The target is a biotin/lipoyl-containing protein from the 16SrIV phytoplasma group, and the chain shown may be a single domain of it.

Target sequence: MKKIEELRFTEEEGTIINCNFKVGDKVQEGEIIFVVETDKINAEITSPKTGVIKELFFKEQDIVKNSDLLALIE

The binder is an antibody Fv, with residues numbered sequentially along each chain.

Starting design: VH: EVKLEESGGGLVQPGGSMKLSCVASGIHFEFYQMSWVRQSPEKGLEWVAEIQDKAGNYATHYAASVKGRFTISRDDSKSSVYLQMNNLRPEDTGIYYCTTGGGGPYMFDYWGQGTSLTVSS VL: DIVLTQSPASLAVSLGQRATISCRASESLLSGSQNYLNWFQQRPGQPPKLLIYAASKLESGVPARFSGSGSGTDFSLNIHPMEEDDTAMYFCQQYYSNTRTFGGGTKLEIK

Predicted starting complex, target first:
């Protein structure tokens, strides 16, 4: 059985400007799931493993903060 | 299909105790914050308590009207959340809903169908 | 606890017209650039359903005729055009503090 992996935001704060995936999509380890605009750079949030996106908790234009749970990947 | 099922409601006398249960299916329960919300004709919707997930260190918070009398708890291995209610009063009468999240945009918003509690002599 | 005051308590709106429901908070719900306010719809015999989060953001699957606006202490829910299925109770809820609270509700019906 595959274990659910958490994808969390690790910067202080930002706005999601891109997400091209939906629940049920397959994703490869290292693939960019979210692009988040911060005060300094656009942060690219990559998948921690190859798997299937089970949950997406945020969408484009949402504000995210440190430790927010962005997705679950199985 | 996501399903939240409450149980344990009923008729109880003032000063009595009751424990509500809610079992979740169709979600990865351990990643959700859970809440109890009650509803009565007189007060409408009233948030009662929340319990955070592991990332939130299982922190609990209570409405002022129930603090000291009610205790929320969870068992992630059973995908369940509980509400222990002590020293019950007539104003605690209502329908009690189990719901996901603390009311934020970062969690799915799922609600059970509710379980009825009546506190009356 | 943060008090939310909804107005009006009851509203009747003709089919196809605009319904506007107000929610005023006793404290600001703004932190950074985000307002921590939800809007819920409750049809008779059903649990509440989330419509709007962060004051103005539409929950997935909710029709575009619903919209939210406002910031700080003053918020509005708009429904345009009004449809028969929109007859329900509507509640605002704050999640700014750990002790969430709901507004008193607004009954919306077809005139």
């Amino acid at each position: 059985m595959k274990k659910i992996e958490e994808l969390r935001f690790t910067e202080e704060e930002g706005t999601i400007i891109n997400c091209n995936f939906k629940v049920g999509d397959k994703v490869q380890e290292g693939e960019i799931i979210f692009v988040v605009e911060t005060d300094k750079i656009n942060a690219e949030i990559t998948s921690p493993k190859t798997g299937v996106i089970k949950e997406l908790f945020f969408k484009e234009q949402d504000i995210v903060k440190n430790s927010d749970l962005l997705a679950l990947i199985e | 299909e996501v399903k939240l099922e409450e149980s344990g409601g009923g008729l109880v006398q003032p000063g009595g105790s009751m424990k509500l249960s809610c079992v979740a299916s169709g979600i990865h329960f351990e990643f959700y914050q859970m809440s109890w919300v009650r509803q009565s004709p007189e007060k409408g919707l009233e948030w009662v308590a929340e319990i955070q997930d592991k990332a939130g260190n299982y922190a609990t918070h209570y409405a002022a009207s129930v603090k000291g009398r009610f205790t929320i708890s969870r068992d992630d291995s059973k995908s369940s959340v509980y509400l222990q209610m002590n020293n019950l009063r007539p104003e605690d009468t209502g329908i009690y809903y189990c719901t996901t999240g603390g009311g934020g945009p970062y969690m799915f918003d799922y609600w059970g169908q509710g379980t009825s509690l009546t506190v009356s002599s | 606890d943060i008090v939310l005051t909804q107005s009006p308590a009851s509203l009747a709106v003709s089919l196809g017209q605009r319904a506007t429901i107000s929610c005023r908070a006793s404290e600001s719900l703004l932190s950074g650039s985000q307002n921590y306010l939800n809007w819920f719809q409750q049809r008779p015999g059903q649990p509440p359903k989330l419509l709007i989060y962060a004051a103005s953001k539409l929950e997935s699957g909710v029709p575009a005729r619903f919209s939210g606006s406002g910031s700080g202490t003053d918020f509005s829910l708009n429904i345009h055009p009004m449809e028969e299925d929109d007859t329900a109770m509507y509640f605002c809820q704050q999640y700014y503090s750990n002790t969430r609270t709901f507004g008193g509700g607004t009954k919306l019906e077809i005139k």

The site spans strand residues of the target, including Glu6, Glu13, Glu55, Asp62, Ile63, Lys65 and Leu72, and loop residues such as Ile4, Phe57, Phe58, Lys59 and Leu69. Below, binder residues are labelled heavy or light, and unlabelled residues belong to the target. All structures and binding effects here are computed, and only experiments could confirm them. Each variant is built on, and compared with, the running best, initially the starting design.

When introduced into this binder, heavy Asp53Glu + light Gln34Phe + light Tyr53Gly + light Leu58Phe is predicted to impair binding. Beforehand, heavy Asp53 grazes Arg8, light Gln34 rests against Ile63, and the backbone of light Leu58 hydrogen-bonds to Lys59. Light Tyr53, a framework residue, lies against Lys59 and Asp62 and hydrogen-bonds to the latter. The variant cannot be placed reliably on the target, so its contacts are unknown. Replacing a tyrosine with glycine, which has no side chain, is a plausible cause, but any of the substitutions could contribute.

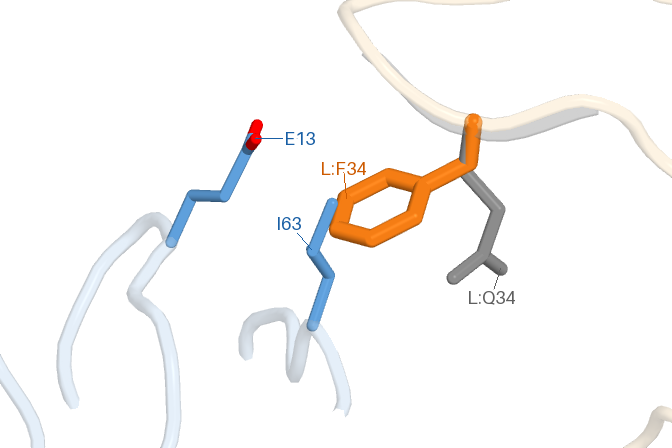
Light Gln34Phe laid onto the earlier design's pose near Glu13 and Ile63, with the old side chain gray, the new one orange and target residues blue. In every panel, a dashed line is a polar contact in that particular model; only those that persist from model to model count as bonds in the text.

Were the binder to take on heavy Phe31Tyr + light Ser33Val, the expected result would be a loss of binding. Heavy Phe31, in CDR-H1, sits against Ile4, Glu6, Leu69 and Leu72, a largely hydrophobic patch, while light Ser33 only brushes Glu13 and Ile63. Again, no dependable pose emerges. The added hydroxyl may suit that patch poorly, or valine may be awkward in CDR-L1.

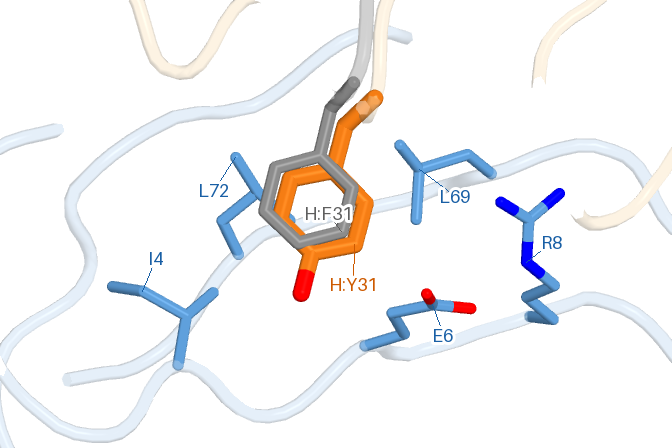
Heavy Phe31Tyr with target Ile4, Glu6, Arg8, Leu69 and Leu72.

Heavy Tyr32Phe on the binder sends predicted binding down relative to the running best. The tyrosine hydrogen-bonds to Glu55, and with phenylalanine the binding geometry becomes uncertain. Because only a hydroxyl is removed, this is an informative comparison: it suggests that the bond to Glu55 helps position the antibody.

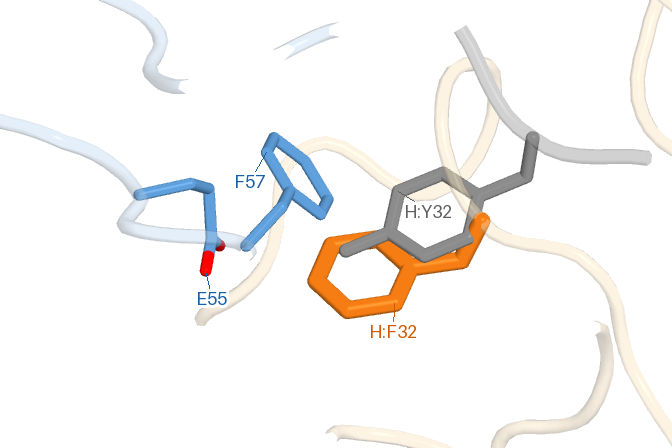
Heavy Tyr32Phe with target Glu55 and Phe57.

Against this target, heavy Phe31Asp + heavy Tyr106Ile is computed to be unfavorable. The original rings contact the Ile4 patch and Phe58, respectively, and the variant has no trustworthy placement. Aspartate would put a negative charge among hydrophobic side chains and near Glu6, a likely mismatch, though the isoleucine may share responsibility.

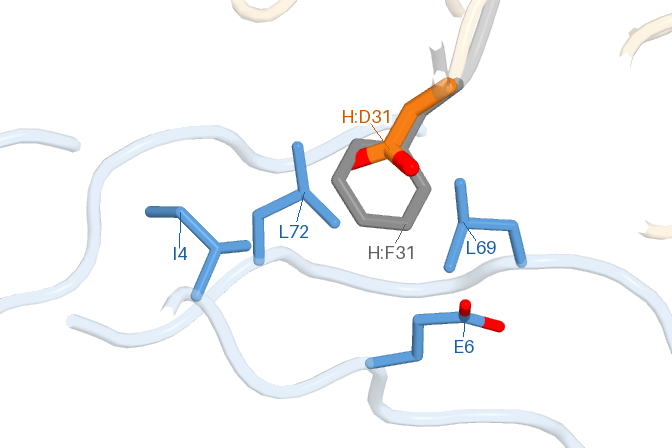
Heavy Phe31Asp laid onto the earlier design's pose beside Ile4, Glu6, Leu69 and Leu72.

For the binder in complex with the target, heavy Phe31Tyr + heavy Tyr32Thr + heavy Phe108Leu + light Ser31Asn is predicted to reduce affinity. In the running best, heavy Phe108 has no lasting target contact and light Ser31 just reaches Lys65. The modelled complex is too uncertain to read, but threonine is probably too short to reproduce the bond from heavy Tyr32 to Glu55, and the neighboring ring is altered as well.

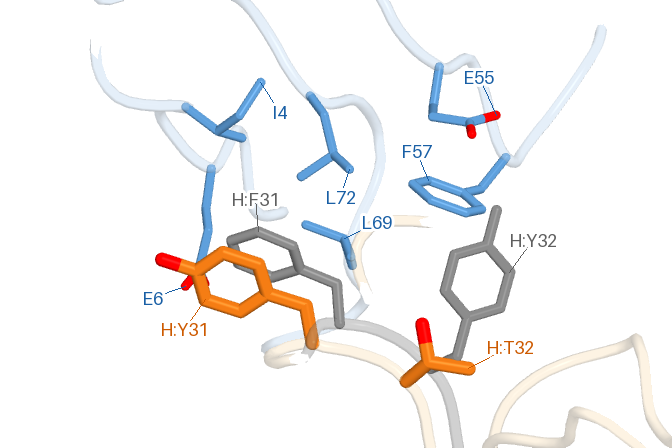
Heavy Phe31Tyr + heavy Tyr32Thr laid onto the earlier design's pose near Ile4, Glu6, Glu55, Phe57, Leu69 and Leu72.

Introduced into the binder, heavy His28Thr + heavy Phe31His gives a compromised predicted affinity. Heavy His28 leans on Ile4 and Leu72, sharing that surface with heavy Phe31. With both replaced, the antibody finds no well-defined position. Histidine is smaller and more polar than phenylalanine and may cover the patch less well, but this variant cannot separate the two effects.

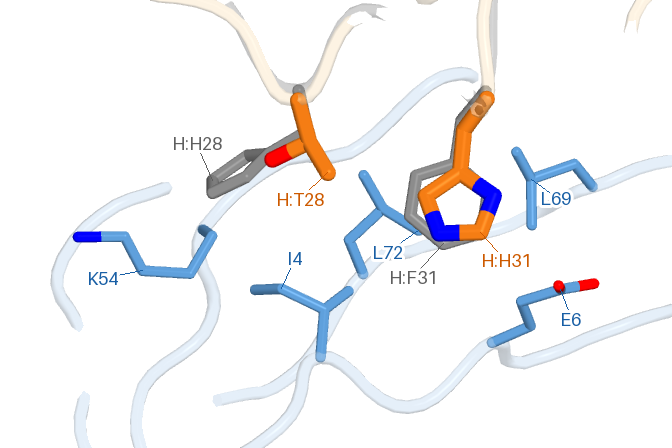
Heavy His28Thr + heavy Phe31His laid onto the earlier design's pose near Ile4, Glu6, Lys54, Leu69 and Leu72.

When introduced into the starting design, heavy Tyr106Arg is predicted to improve binding. This CDR-H3 position trades packing against Phe58 for a hydrogen bond to the backbone of Phe57, and heavy Tyr32 now also packs against Glu55. A long, flexible hydrogen-bond donor apparently suits this target loop better than a ring does. The variant becomes the running best.

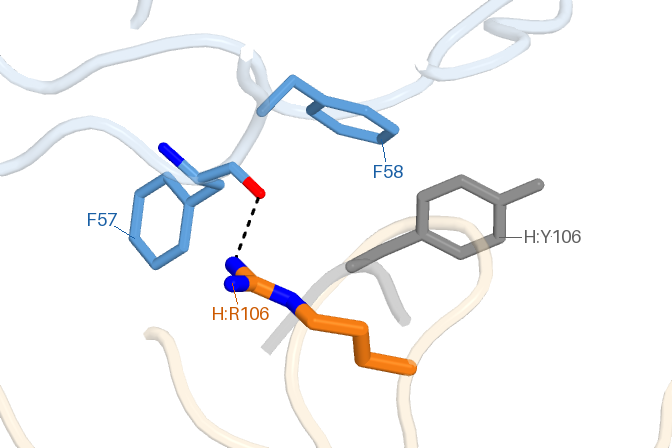
Heavy Tyr106Arg near Phe57 and Phe58, with the old binder laid onto the new pose.

Were the binder to take on light Ser33Lys + light Lys57Gln, the computed result would be an improvement in binding. Light Ser33 by now hydrogen-bonds to Glu13. The lysine bonds to Glu13 through its backbone, packs against Ile63 and forms a salt bridge with Asp39. In CDR-L2, light Lys57 had bonded to the backbone of Gln61, whereas glutamine rests on Gln61 and hydrogen-bonds to Asp62. Light Ser31 also gains hydrogen bonding to Lys65. A positive charge reaching an acidic region is an appealing explanation, but the credit belongs to the pair, and both carry forward.

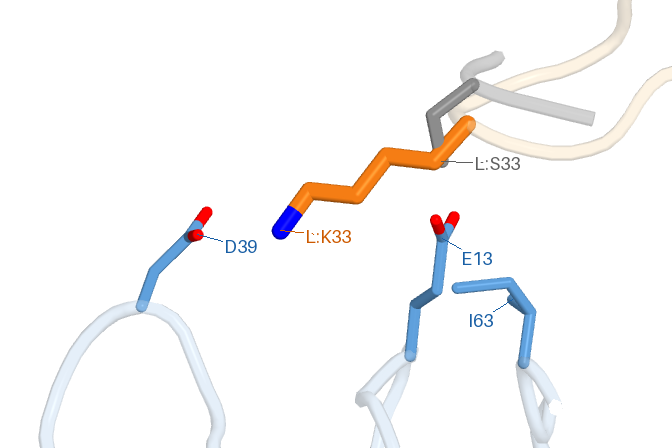
Light Ser33Lys with target Glu13, Asp39 and Ile63.

With light Tyr36Ile on the binder, predicted binding falls below that of the running best. The tyrosine hydrogen-bonds to Lys65, while the shorter, nonpolar isoleucine makes no persistent target contact. Elsewhere, heavy His28 loses a hydrogen bond to Glu55, heavy Pro105 comes off Asp62, and light Gln57 comes off Gln61. These scattered losses suggest that the tyrosine steadies the whole interface, and it stays.

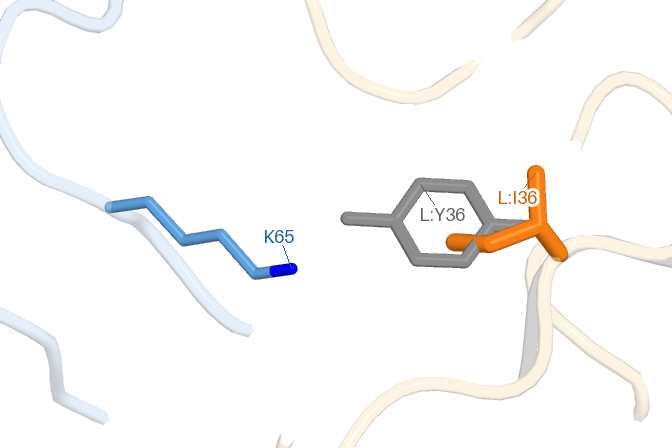
Light Tyr36Ile with target Lys65.

Against this target, heavy His28Thr alone is computed to be favorable. In the current pose the histidine touches Ile4, Lys54, Glu55 and Leu72, and bonds to Glu55 through both backbone and side chain. Threonine keeps all of this except the Ile4 contact, so the contacts do not explain the gain. The substitution is kept. It also casts suspicion on heavy Phe31His in the earlier pairing, although the background has since changed.

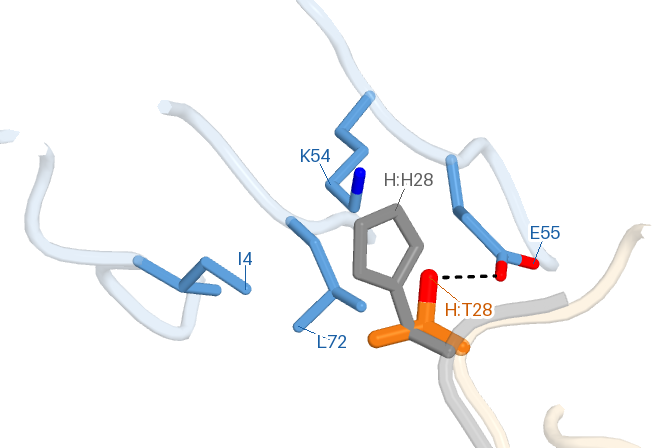
Heavy His28Thr with target Ile4, Lys54, Glu55 and Leu72.

For the binder in complex with the target, heavy Asp109Val is predicted to reduce affinity sharply. Neither residue makes steady contact with the target, yet heavy Arg106 loses its bond to Phe57, heavy Pro105 leaves Asp62, and light Ser31 loses its side-chain bond to Lys65. The effect seems indirect, perhaps a change in how CDR-H3 is held in this particular design. The running best stands.

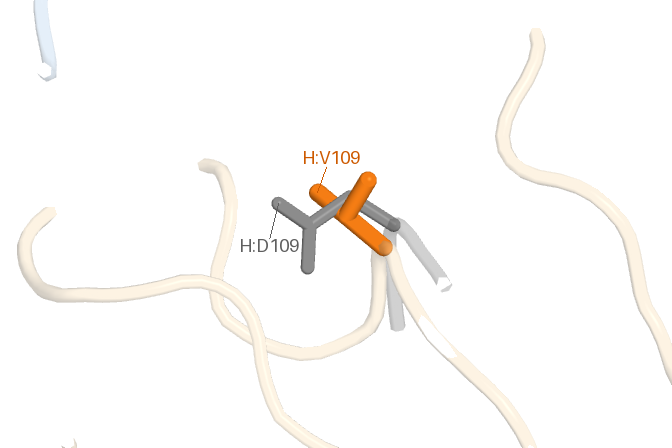
Heavy Asp109Val, with no target residue close enough to be drawn.

Introduced into the binder, heavy Gln33Asp + heavy Met107Pro leaves predicted affinity about the same. Heavy Met107 touched Phe57 in the starting design, but at this stage neither position holds a target contact, before or after substitution. Heavy Pro105 slips off Asp62 at little apparent cost. The pair is not adopted here.

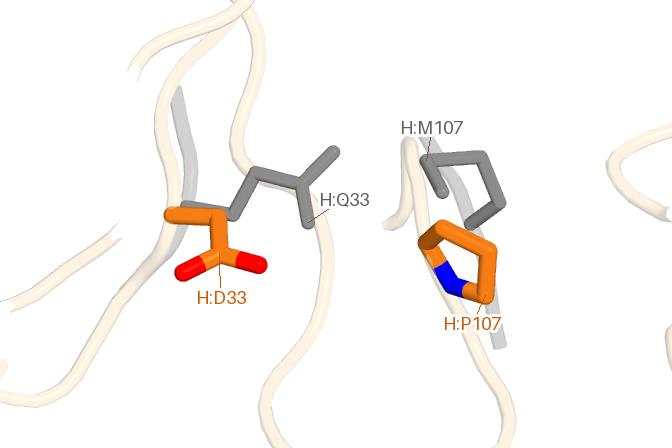
Heavy Gln33Asp + heavy Met107Pro, with no target residue close enough to be drawn.

When introduced together, heavy Gln33Asp + heavy Met107Pro + heavy Asp109Val + light Ser31Glu is predicted to improve binding. The heavy positions still lie off the target. Light Glu31 keeps the backbone bond to Lys65 but lacks the serine's side-chain bond, and packing is lost between heavy Pro105 and Asp62, light Lys33 and Ile63, and light Gln57 and Gln61. These contacts do not account for the result. Glutamate may benefit from the nearby charge of Lys65, though no salt bridge appears, or proline may let CDR-H3 accommodate the valine that was so costly alone. Effects evidently depend on context, and the whole set enters the running best.

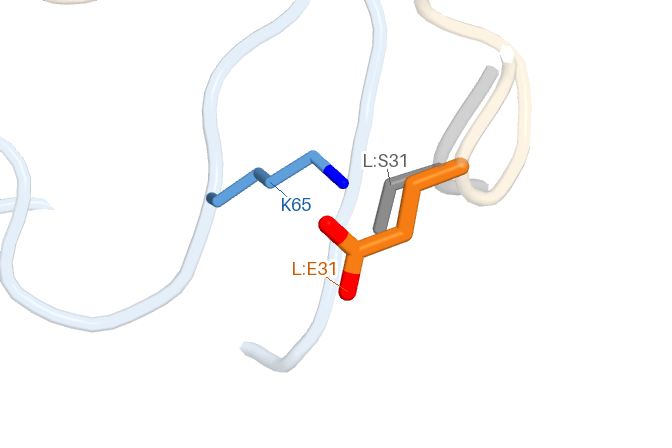
Light Ser31Glu with target Lys65.

Were the binder to take on light Gly32Thr + light Lys33Thr + light Tyr36Asp + light Ser60Thr, the modelled result would be a loss of binding. Light position 32 skims Glu13 either way, and light Thr60 turns a glancing contact with Lys59 into a hydrogen bond. Light Thr33 bonds to Glu13 but gives up the packing there and the salt bridge to Asp39. Light Asp36, despite its complementary charge, does not engage Lys65 as tyrosine did, and light Glu31 loses its hold on Lys65 too. These losses probably outweigh the new bond, and the variant is set aside.

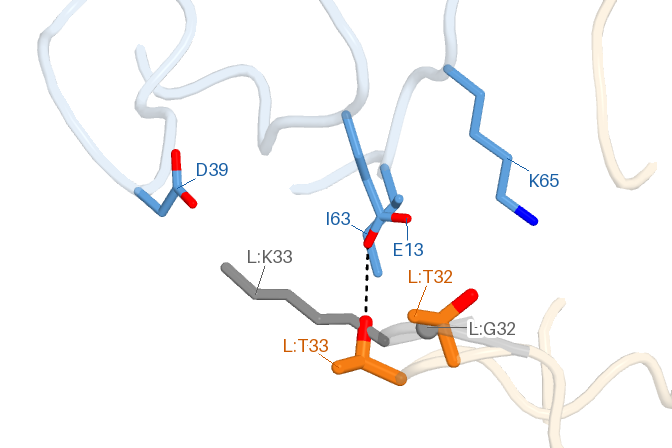
Light Gly32Thr + light Lys33Thr with target Glu13, Asp39, Ile63 and Lys65.

With heavy Tyr32Gly + heavy Arg106Gly on the binder, predicted binding drops far below that of the running best. The tyrosine bonds to Glu55 and packs against Glu55 and Phe57, while the arginine bonds to the Phe57 backbone. Neither glycine maintains any contact. Stripping both side chains from the same stretch of target likely explains the large loss, and added loop flexibility may worsen it.

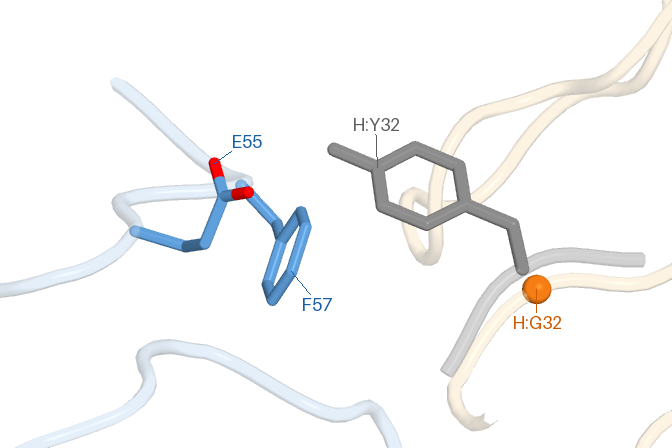
Heavy Tyr32Gly with target Glu55 and Phe57.

The best design overall therefore carries heavy His28Thr + Gln33Asp + Tyr106Arg + Met107Pro + Asp109Val and light Ser31Glu + Ser33Lys + Lys57Gln. Its interface is modelled with confidence, and its predicted binding is far better than that of the starting design.

Final design: VH: EVKLEESGGGLVQPGGSMKLSCVASGITFEFYDMSWVRQSPEKGLEWVAEIQDKAGNYATHYAASVKGRFTISRDDSKSSVYLQMNNLRPEDTGIYYCTTGGGGPRPFVYWGQGTSLTVSS VL: DIVLTQSPASLAVSLGQRATISCRASESLLEGKQNYLNWFQQRPGQPPKLLIYAASQLESGVPARFSGSGSGTDFSLNIHPMEEDDTAMYFCQQYYSNTRTFGGGTKLEIK

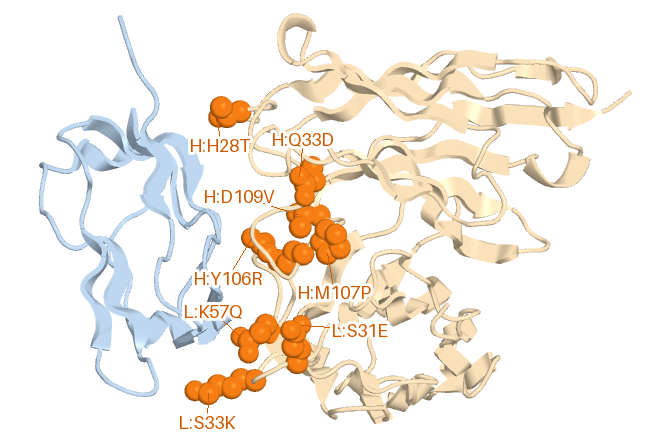
The whole final complex, with the target pale blue, the binder pale orange and side chains that differ from the start as orange spheres.

On the heavy chain, the predictions favor hydrogen-bond donors along the target's Glu55 to Phe57 stretch: a compact threonine at 28, a tyrosine with its hydroxyl intact at 32, and an arginine at 106. They also support keeping phenylalanine at heavy 31 against Ile4, Leu69 and Leu72, although it was only ever replaced alongside other residues.

On the light chain, they favor tyrosine at 36 to reach Lys65 and, on evidence from combined substitutions, lysine at 33 for Glu13 and Asp39 and tyrosine at 53 for Lys59 and Asp62. Light Gln34 against Ile63 and backbone bonds from light Glu31 and Leu58 complete that side. The predictions discourage shortening the contacting tyrosines at heavy 32 and light 36, putting polar groups on the hydrophobic patch, and assuming that a position off the interface, such as heavy 109, can be changed independently of the rest.